The target was a cyanobacterial cyclic nucleotide-binding domain-containing protein.

Target sequence: MLEPSDVIDLFFNHLKIQEFKAGEVIFKAADKGDKMFALMKGEVELWLNNKVVETIHEHDVFGEGALVQLDHSRVTTAIAKTDCQIAELNKERFLFLLQETPLFALEIVRSLSSRLRKVKQKSSI

Starting minibinder: MSKLEKAEAEFDAKIDEMMSALMEAIEELIRESSGESKSEIYEKIWEIFKRFMSIFVVAYIKVLLEVLEEEEQ

Predicted complex (target, then binder):
Amino acid sequence: MLEPSDVIDLFFNHLKIQEFKAGEVIFKAADKGDKMFALMKGEVELWLNNKVVETIHEHDVFGEGALVQLDHSRVTTAIAKTDCQIAELNKERFLFLLQETPLFALEIVRSLSSRLRKVKQKSSI
Amino acid sequence: MSKLEKAEAEFDAKIDEMMSALMEAIEELIRESSGESKSEIYEKIWEIFKRFMSIFVVAYIKVLLEVLEEEEQ
Repeated sequence: MLEPSDVIDLFFNHLKIQEFKAGEVIFKAADKGDKMFALMKGEVELWLNNKVVETIHEHDVFGEGALVQLDHSRVTTAIAKTDCQIAELNKERFLFLLQETPLFALEIVRSLSSRLRKVKQKSSI
Repeated sequence: MSKLEKAEAEFDAKIDEMMSALMEAIEELIRESSGESKSEIYEKIWEIFKRFMSIFVVAYIKVLLEVLEEEEQ
């Protein structure tokens, strides 16, 4: 079973890493995309209608909507809250990582599930 | 309590089913020794993963819209 640190090393070794300064826009709502991301370092704010709707923490994944929405659109605007390093993940890289360490996919699902639970708690309260 | 709690429980069950399916496909991949058979399993895992992300995104957008509606009051 892989721990989060093993998945982080896997991503650093095999995925394209982009760096963003605090305040930079990573992607905008309604723009088209073809990849999702893992936050390797820093924090990211997701915005909708000029409000912060979620803060993405280090080692979580985000940006998944562009992969599955019919029009491949971004759901939110992502802005670096701090200086960030993000790993890019598309289908080709996903399939490549399955060859190396297939259990990584479960960690992505766990990250997304944890994010949803946190957002639901905020909405219910 | 009634409809909302049932809908949330049904969604959670759907997520659990997808997690189980993903785990089972990953276990199948680990057991498989043939590269050609693995190729089919890789695509199966991707499709399960995409389906999970689709379910997540639908639920996520629904929650975001509820938050935004409450703040407009």

All structures and binding outcomes here were computed by a structure prediction model, and none was measured experimentally.

The first candidate combined Glu8Gln and Trp46Phe. The binder's Glu8 had no lasting target contact, while Trp46 lay against the target's Lys91 and Phe94. It ranked far worse than the starting design, which remained the template. No reliable complex emerged to show why.

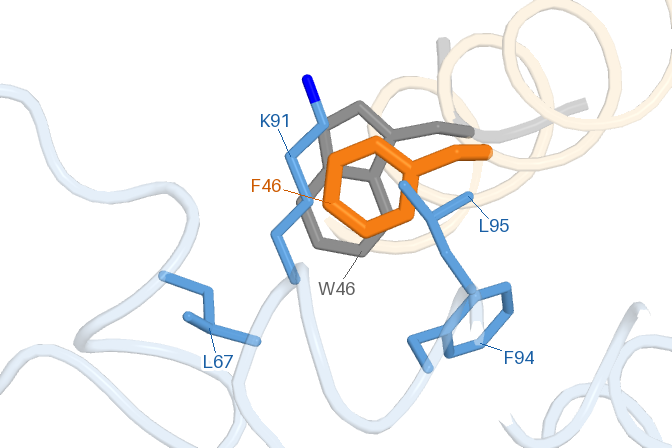
Trp46Phe near target Lys91 and Phe94, with the old side chain gray, the new one orange and target residues blue. Throughout, dashed lines are the polar contacts of just the one model drawn; only those that persist from model to model count as bonds in the text.

Trp46Phe was next paired with Leu22Phe, at a leucine touching the target's Ala105 and Leu106. Predicted affinity decreased sharply, again without a dependable pose. The shared mutation was a suspect in this background, but it had not been tested alone.

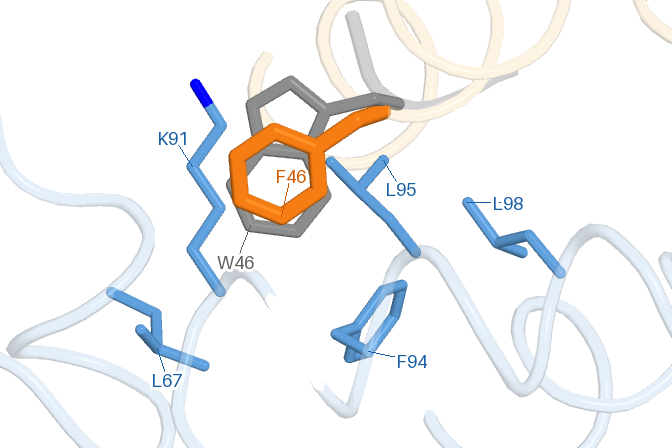
Trp46Phe among target Leu67, Lys91, Phe94, Leu95 and Leu98.

Ile45Asn, Phe56Tyr and Glu71Asp followed. Ile45 contacted the target's Phe94 and Leu98, Phe56 met its Glu64, Leu112 and Leu116, and Glu71 formed a salt bridge with its Lys51. The set was predicted to be strongly deleterious. The model could not place the binder with confidence, perhaps because polar groups had entered largely hydrophobic sites.

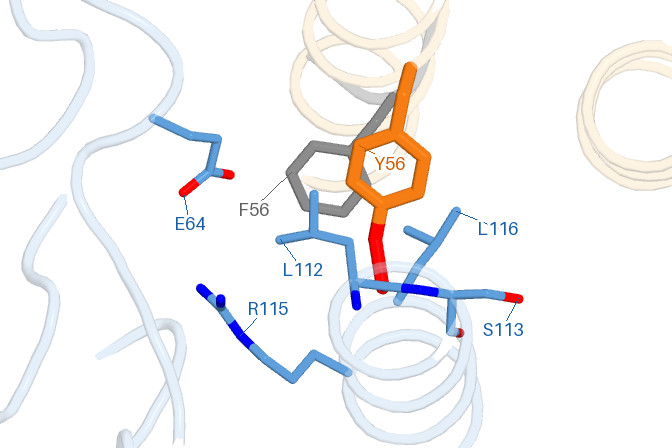
Phe56Tyr near target Glu64, Leu112 and Leu116.

Another candidate changed the same phenylalanine with Phe56Leu, adding Ala7Gly and Glu8Gln at positions without steady contacts. It ranked better and became the template. Leu56 kept only the contact with target Leu112, and Gln8 grazed target Arg117, Lys120 and Gln121. The binder's first helix gained contacts with Arg117 and Lys120 while leaving target Pro102. A smaller residue 56 may have let the helices settle differently, though no mutation could be credited individually.

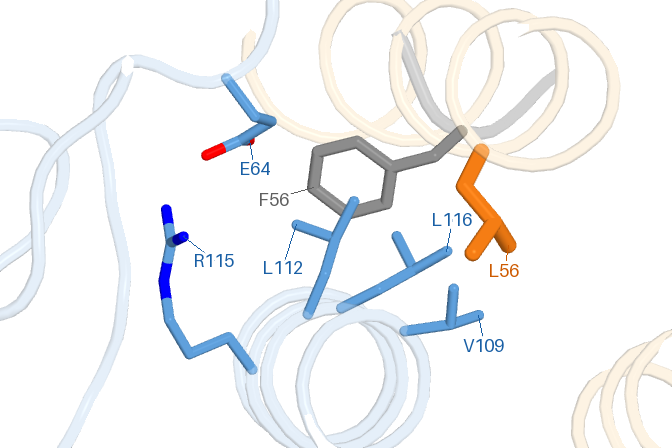
Phe56Leu near target Val109, Leu112 and Leu116.

Asp12Gln and Ala59Tyr replaced an aspartate resting on target Arg117 and an alanine just reaching target Leu116. The pair was predicted to weaken binding and was dropped. Tyr59 pressed against Leu116, but Gln12 hardly reached Arg117, and the binder's Ile15 and Asp16 lost that arginine too. The bulky tyrosine may have pushed the first helix away.

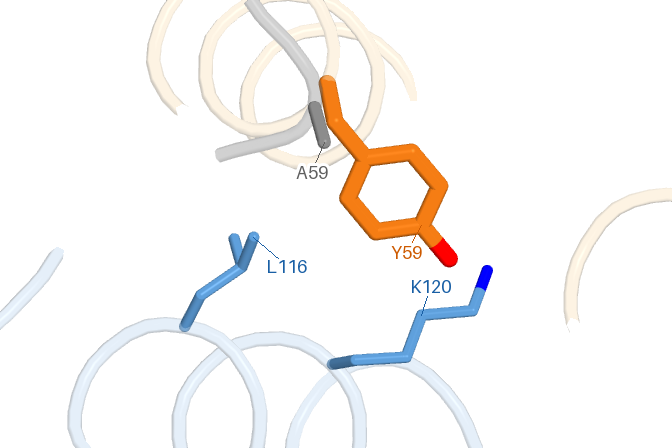
Ala59Tyr beside target Leu116 and Lys120.

Leu22Phe was then combined with Met53Ala. In the template, Leu22 touched target Leu106 and Val109, and Met53 reached target Glu64, Val68, Ile108, Val109 and Leu112. Predicted affinity increased, and both mutations were carried forward. Phe22 added Ala105, Ala53 retained only Val68, and the binder's Gln8 and Asp12 gained hydrogen bonds to target Gln121 and Arg117, respectively. The ring plausibly covered its hydrophobic patch better, while alanine may have relieved crowding.

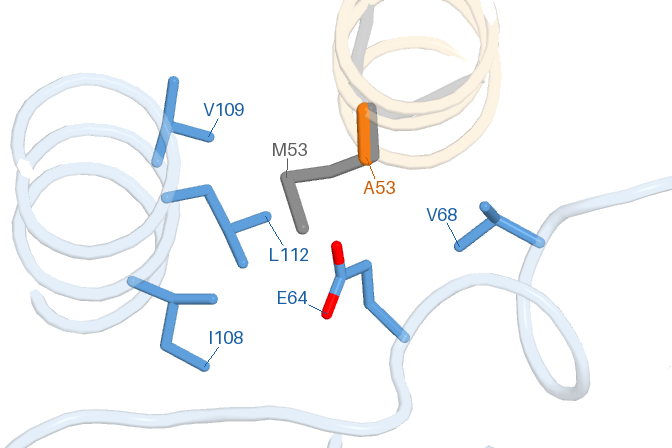
Met53Ala near target Glu64, Val68, Ile108, Val109 and Leu112.

Met23Tyr, Tyr42His and Ala59Ser altered residues touching, in turn, the target's Leu106, its Leu98 and Gln99, and, faintly, its Leu116. The combination was predicted to be neutral, so the template stood. Each replacement kept the same neighbors, suggesting that these sites accepted some variety.

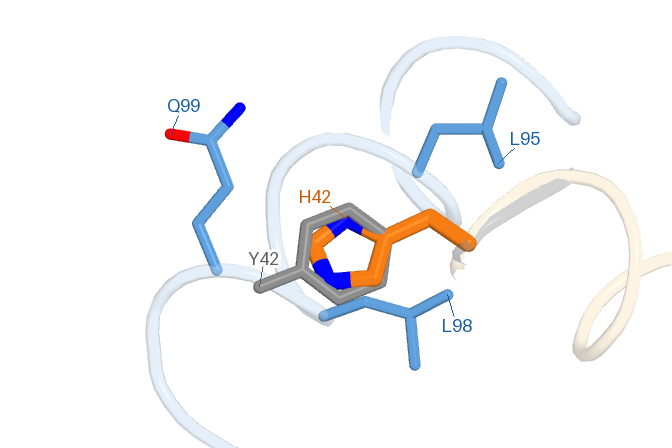
Tyr42His beside target Leu95, Leu98 and Gln99.

Asp16Trp, Ser54His and Val63Tyr each introduced a ring. Asp16 had a salt bridge to target Arg117, Ser54 a hydrogen bond to target Gln69, and Val63 contacts with target Leu116, Val119 and Lys120. This candidate ranked much lower. Trp16 found no stable partner, His54 bonded to the backbone of target Val68, and Tyr63 exchanged Leu116 for Ile125. Losing the salt bridge, along with hydrogen bonds from the binder's Gln8 and Asp12, probably contributed.

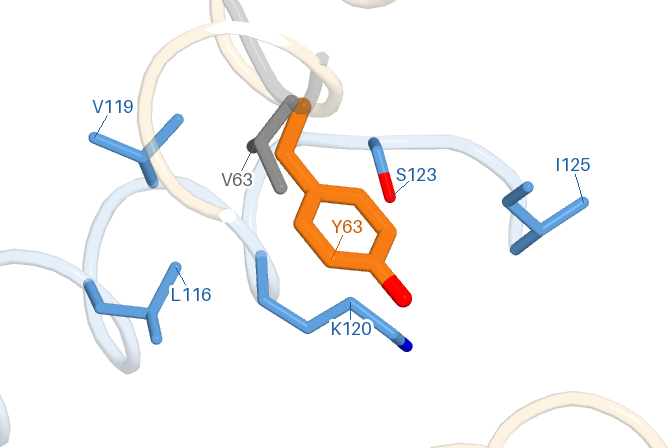
Val63Tyr among target Leu116, Val119, Lys120 and Ile125.

Next came Tyr42Asp, Glu70Met and Glu71Asp. Tyr42 lay on target Leu98 and Gln99, Glu70 hydrogen-bonded to target Ser123 and Ser124, and Glu71 paired with target Lys51. Predicted affinity was essentially unchanged, and the template was retained. Asp42 still touched Leu98, Met70 Ser123 and Asp71 Lys51, but the hydrogen bonds and salt bridge were gone. Such peripheral bonds may be worth little because water competes for them.

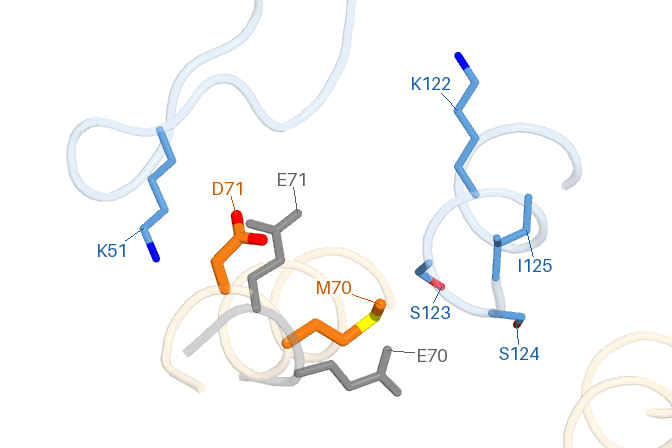
Glu70Met and Glu71Asp near target Lys51, Ser123 and Ser124.

Phe22Tyr and Val58Thr added hydroxyls to a ring on target Ala105, Leu106 and Val109 and to a residue skimming target Gln69. The candidate ranked level with the template and was not adopted. Tyr22 lost Ala105, while Thr58 hydrogen-bonded to Gln69; these effects were presumably small or offsetting.

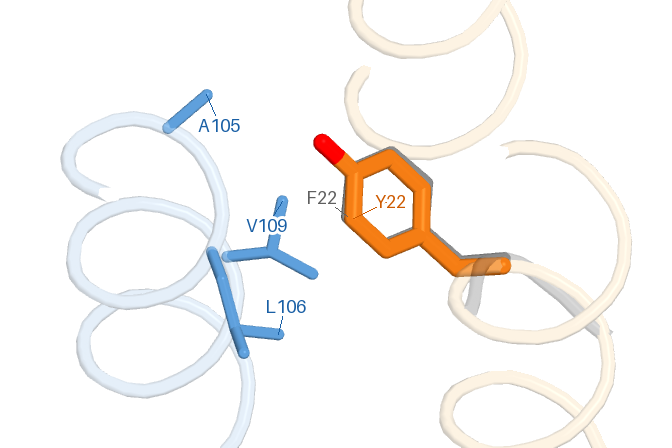
Phe22Tyr beside target Ala105, Leu106 and Val109.

Ala59Gly, Val67Arg and Glu72Leu were tried together. Val67 sat against target Lys122 and Ser123, whereas Ala59 and Glu72 only brushed target Leu116 and Lys51, respectively. They were predicted to weaken binding greatly, and no trustworthy pose resulted. Glycine may have loosened the helix, or arginine may have been repelled by Lys122.

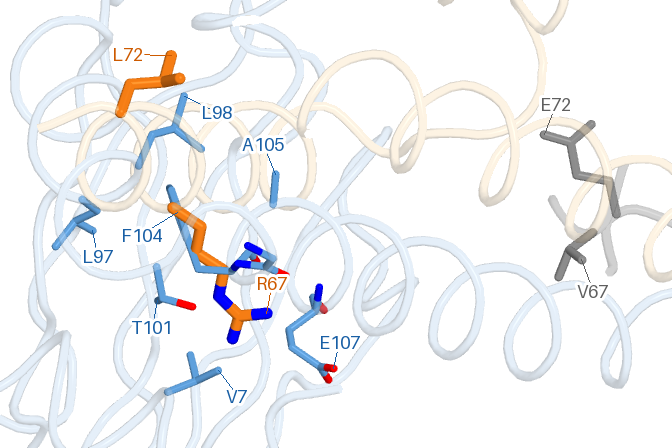
Val67Arg and Glu72Leu, with the variant overlaid on the earlier design's pose, near target Val7, Leu97, Leu98 and Phe104.

Gly7Asp, Leu64Pro and Glu72Arg came next. Gly7 lightly touched target Lys120 and Ile125, Leu64 contacted target Leu48 and Val53, and Glu72 grazed target Lys51. The candidate ranked far lower and yielded no convincing complex. Proline was a likely cause, since it cannot donate the backbone hydrogen bond a helix needs.

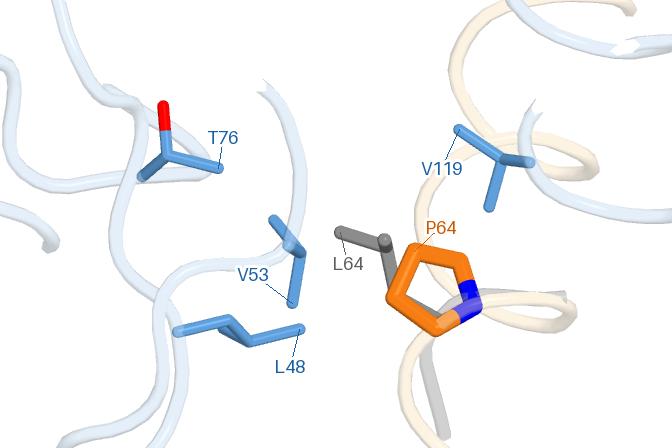
Leu64Pro near target Leu48, Val53, Thr76 and Val119.

Phe11Trp, Trp46Glu and Ala53Val changed residues lying, in that order, on the target's Leu116 and Lys120, its Leu67, Lys91 and Phe94, and its Val68. Predicted affinity fell steeply, leaving the binding mode uncertain. A charge beside Leu67 and Phe94 was probably costly, and the other, larger side chains may have added crowding.

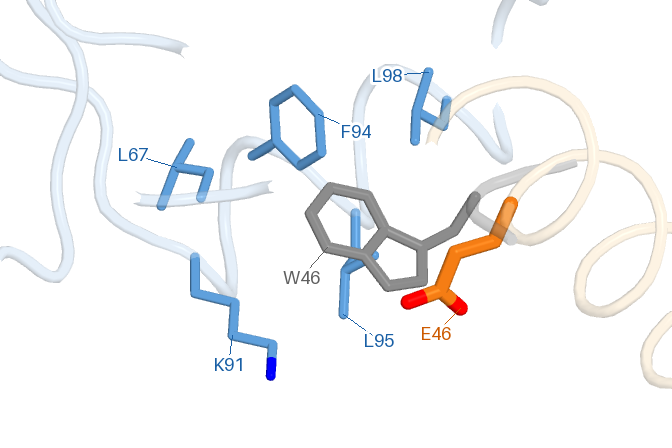
Trp46Glu among target Leu67, Lys91, Phe94 and Leu98.

Phe49Leu and Leu68Tyr involved a ring nestled among target Val68, Phe94, Ile108 and Val109, and a leucine against target Leu48, Asn49, Lys51 and Val53. The pair was predicted to be highly deleterious. Leu49 gained Ala105 but lost Val68 and Val109, Tyr68 lost Asn49, and the binder's Asp12 parted from target Arg117. Leucine may have underfilled the hydrophobic pocket, although the tyrosine could share the blame.

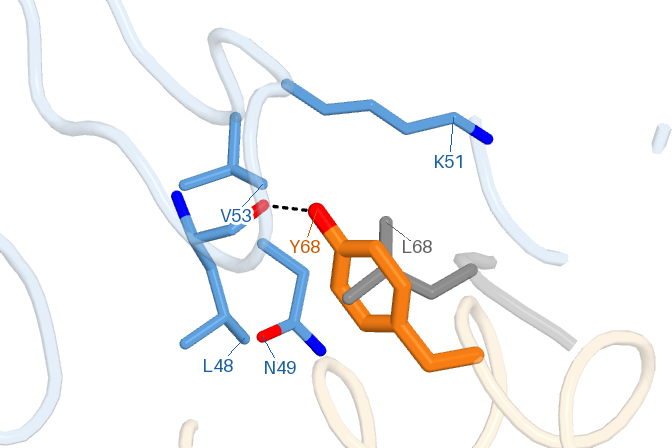
Leu68Tyr beside target Leu48, Asn49, Lys51 and Val53.

The following candidate carried Leu4Lys, Trp46Phe and Val57His. Leu4 touched target Ser124, Trp46 still lay on target Leu67, Lys91 and Phe94, and Val57 met target Glu64, Gly65 and Gln69. It ranked higher and became the template. Lys4 hydrogen-bonded to the backbone of target Gln121, His57 added a hydrogen bond to Glu64, and Phe46 preserved the tryptophan's contacts. The new bonds may explain the gain, which came despite the loss of binder Glu71's salt bridge. Trp46Phe, present in the first two candidates, was evidently acceptable in this different company.

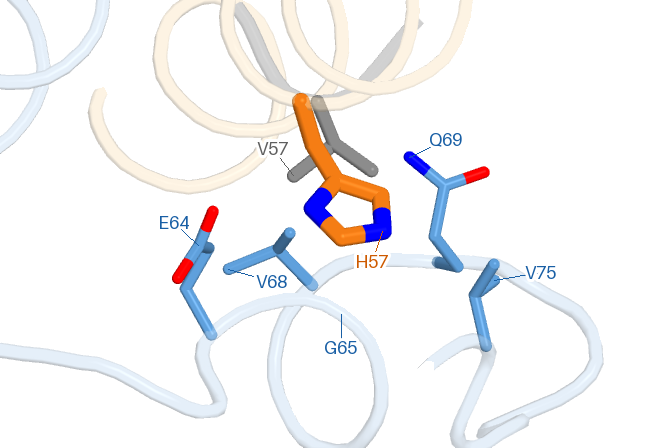
Val57His near target Glu64, Gly65 and Gln69.

Asp12Asn, Val58Asp and Glu66Asp then changed residues that formed a salt bridge with target Arg117, skimmed target Gln69 and paired with target Lys120, respectively. The predicted effect was neutral, and the template stayed. Both salt bridges vanished, but Asn12 kept a backbone hydrogen bond to Arg117 and Asp58 bonded to Gln69. Neither charge pair therefore seemed essential.

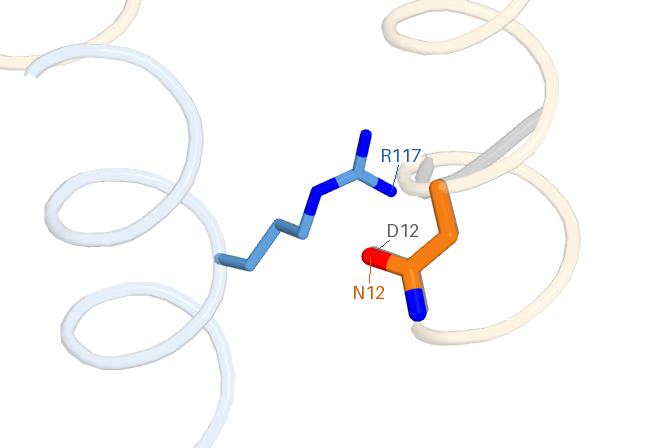
Asp12Asn beside target Arg117.

Ile15Leu, His57Met and Leu64Val were also tested. Ile15 contacted target Leu116 and Arg117, His57 was bonded to target Glu64, and Leu64 touched target Val53. The candidate ranked about the same and was set aside. Leu15 lost Leu116, Val64 kept Val53, and Met57 gave up the hydrogen bond while reaching target Val68 and Val75. Broader packing may have compensated for the missing bond.

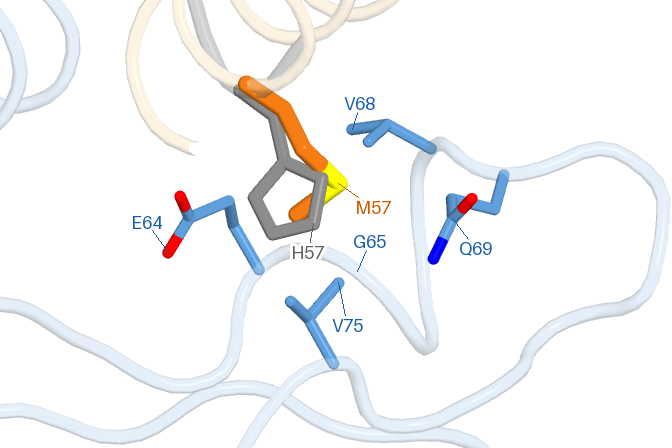
His57Met among target Glu64, Gly65, Val68, Gln69 and Val75.

Glu43Arg, Ala53Lys and Val58Phe replaced the salt-bridge partner of target Lys91, the alanine on target Val68 and the valine near target Gln69. Predicted affinity decreased greatly. Arg43 and Phe58 made no persistent contacts, while Lys53 extended to target Glu64 and Leu112. Reversing the charge facing Lys91 and putting a long, charged chain into a partly hydrophobic site were both plausible penalties.

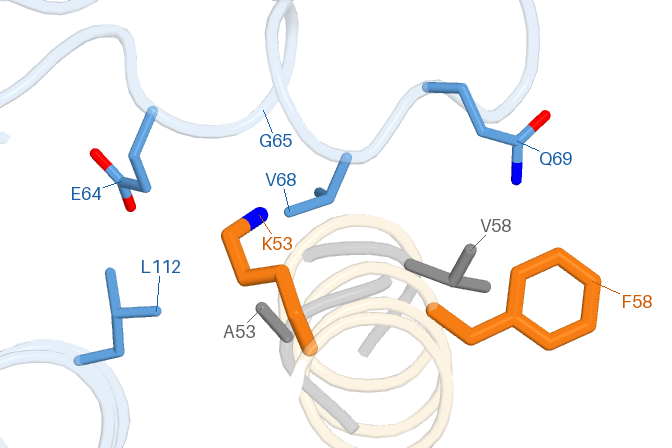
Ala53Lys and Val58Phe near target Glu64, Val68, Gln69 and Leu112.

The best design overall was thus the template carrying Leu4Lys, Ala7Gly, Glu8Gln, Leu22Phe, Trp46Phe, Met53Ala, Phe56Leu and Val57His. It ranked far better than the start, with a confidently modelled interface.

Final sequence: MSKKEKGQAEFDAKIDEMMSAFMEAIEELIRESSGESKSEIYEKIFEIFKRFASILHVAYIKVLLEVLEEEEQ

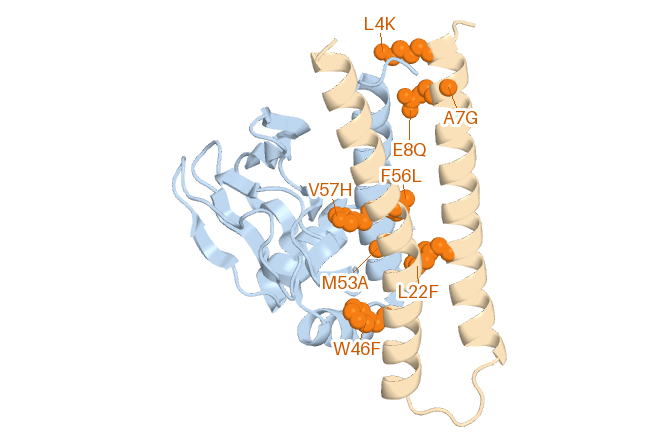
The final complex, with the target pale blue, the binder pale orange and side chains differing from the start as orange spheres.

The predictions favored a hydrophobic core with carefully sized side chains. Aromatic rings suited binder positions 22, 46 and 49, covering the target's Leu67, Val68, Phe94, Ala105, Leu106, Ile108 and Val109. Smaller residues suited positions 53 and 56, with alanine against target Val68 and leucine against target Leu112. Aliphatic residues at binder positions 63, 64, 67 and 68 extended the interface over target Val119, Lys122, Val53 and Leu48.

Around this core, the predictions favored the binder's Lys4, Gln8, Asp12 and Asp16 as polar partners for target Arg117 and Gln121, an acid at 43 facing target Lys91, and histidine or methionine at 57 beside target Glu64. Binder positions 23, 42, 70 and 71 appeared tolerant. Since mutations always came in groups, the cautions remain inferences: avoid charges at 46 and 53, polar residues at 45, a smaller side chain at 49, bulky rings at 16, 59 and 63, and proline within the second helix.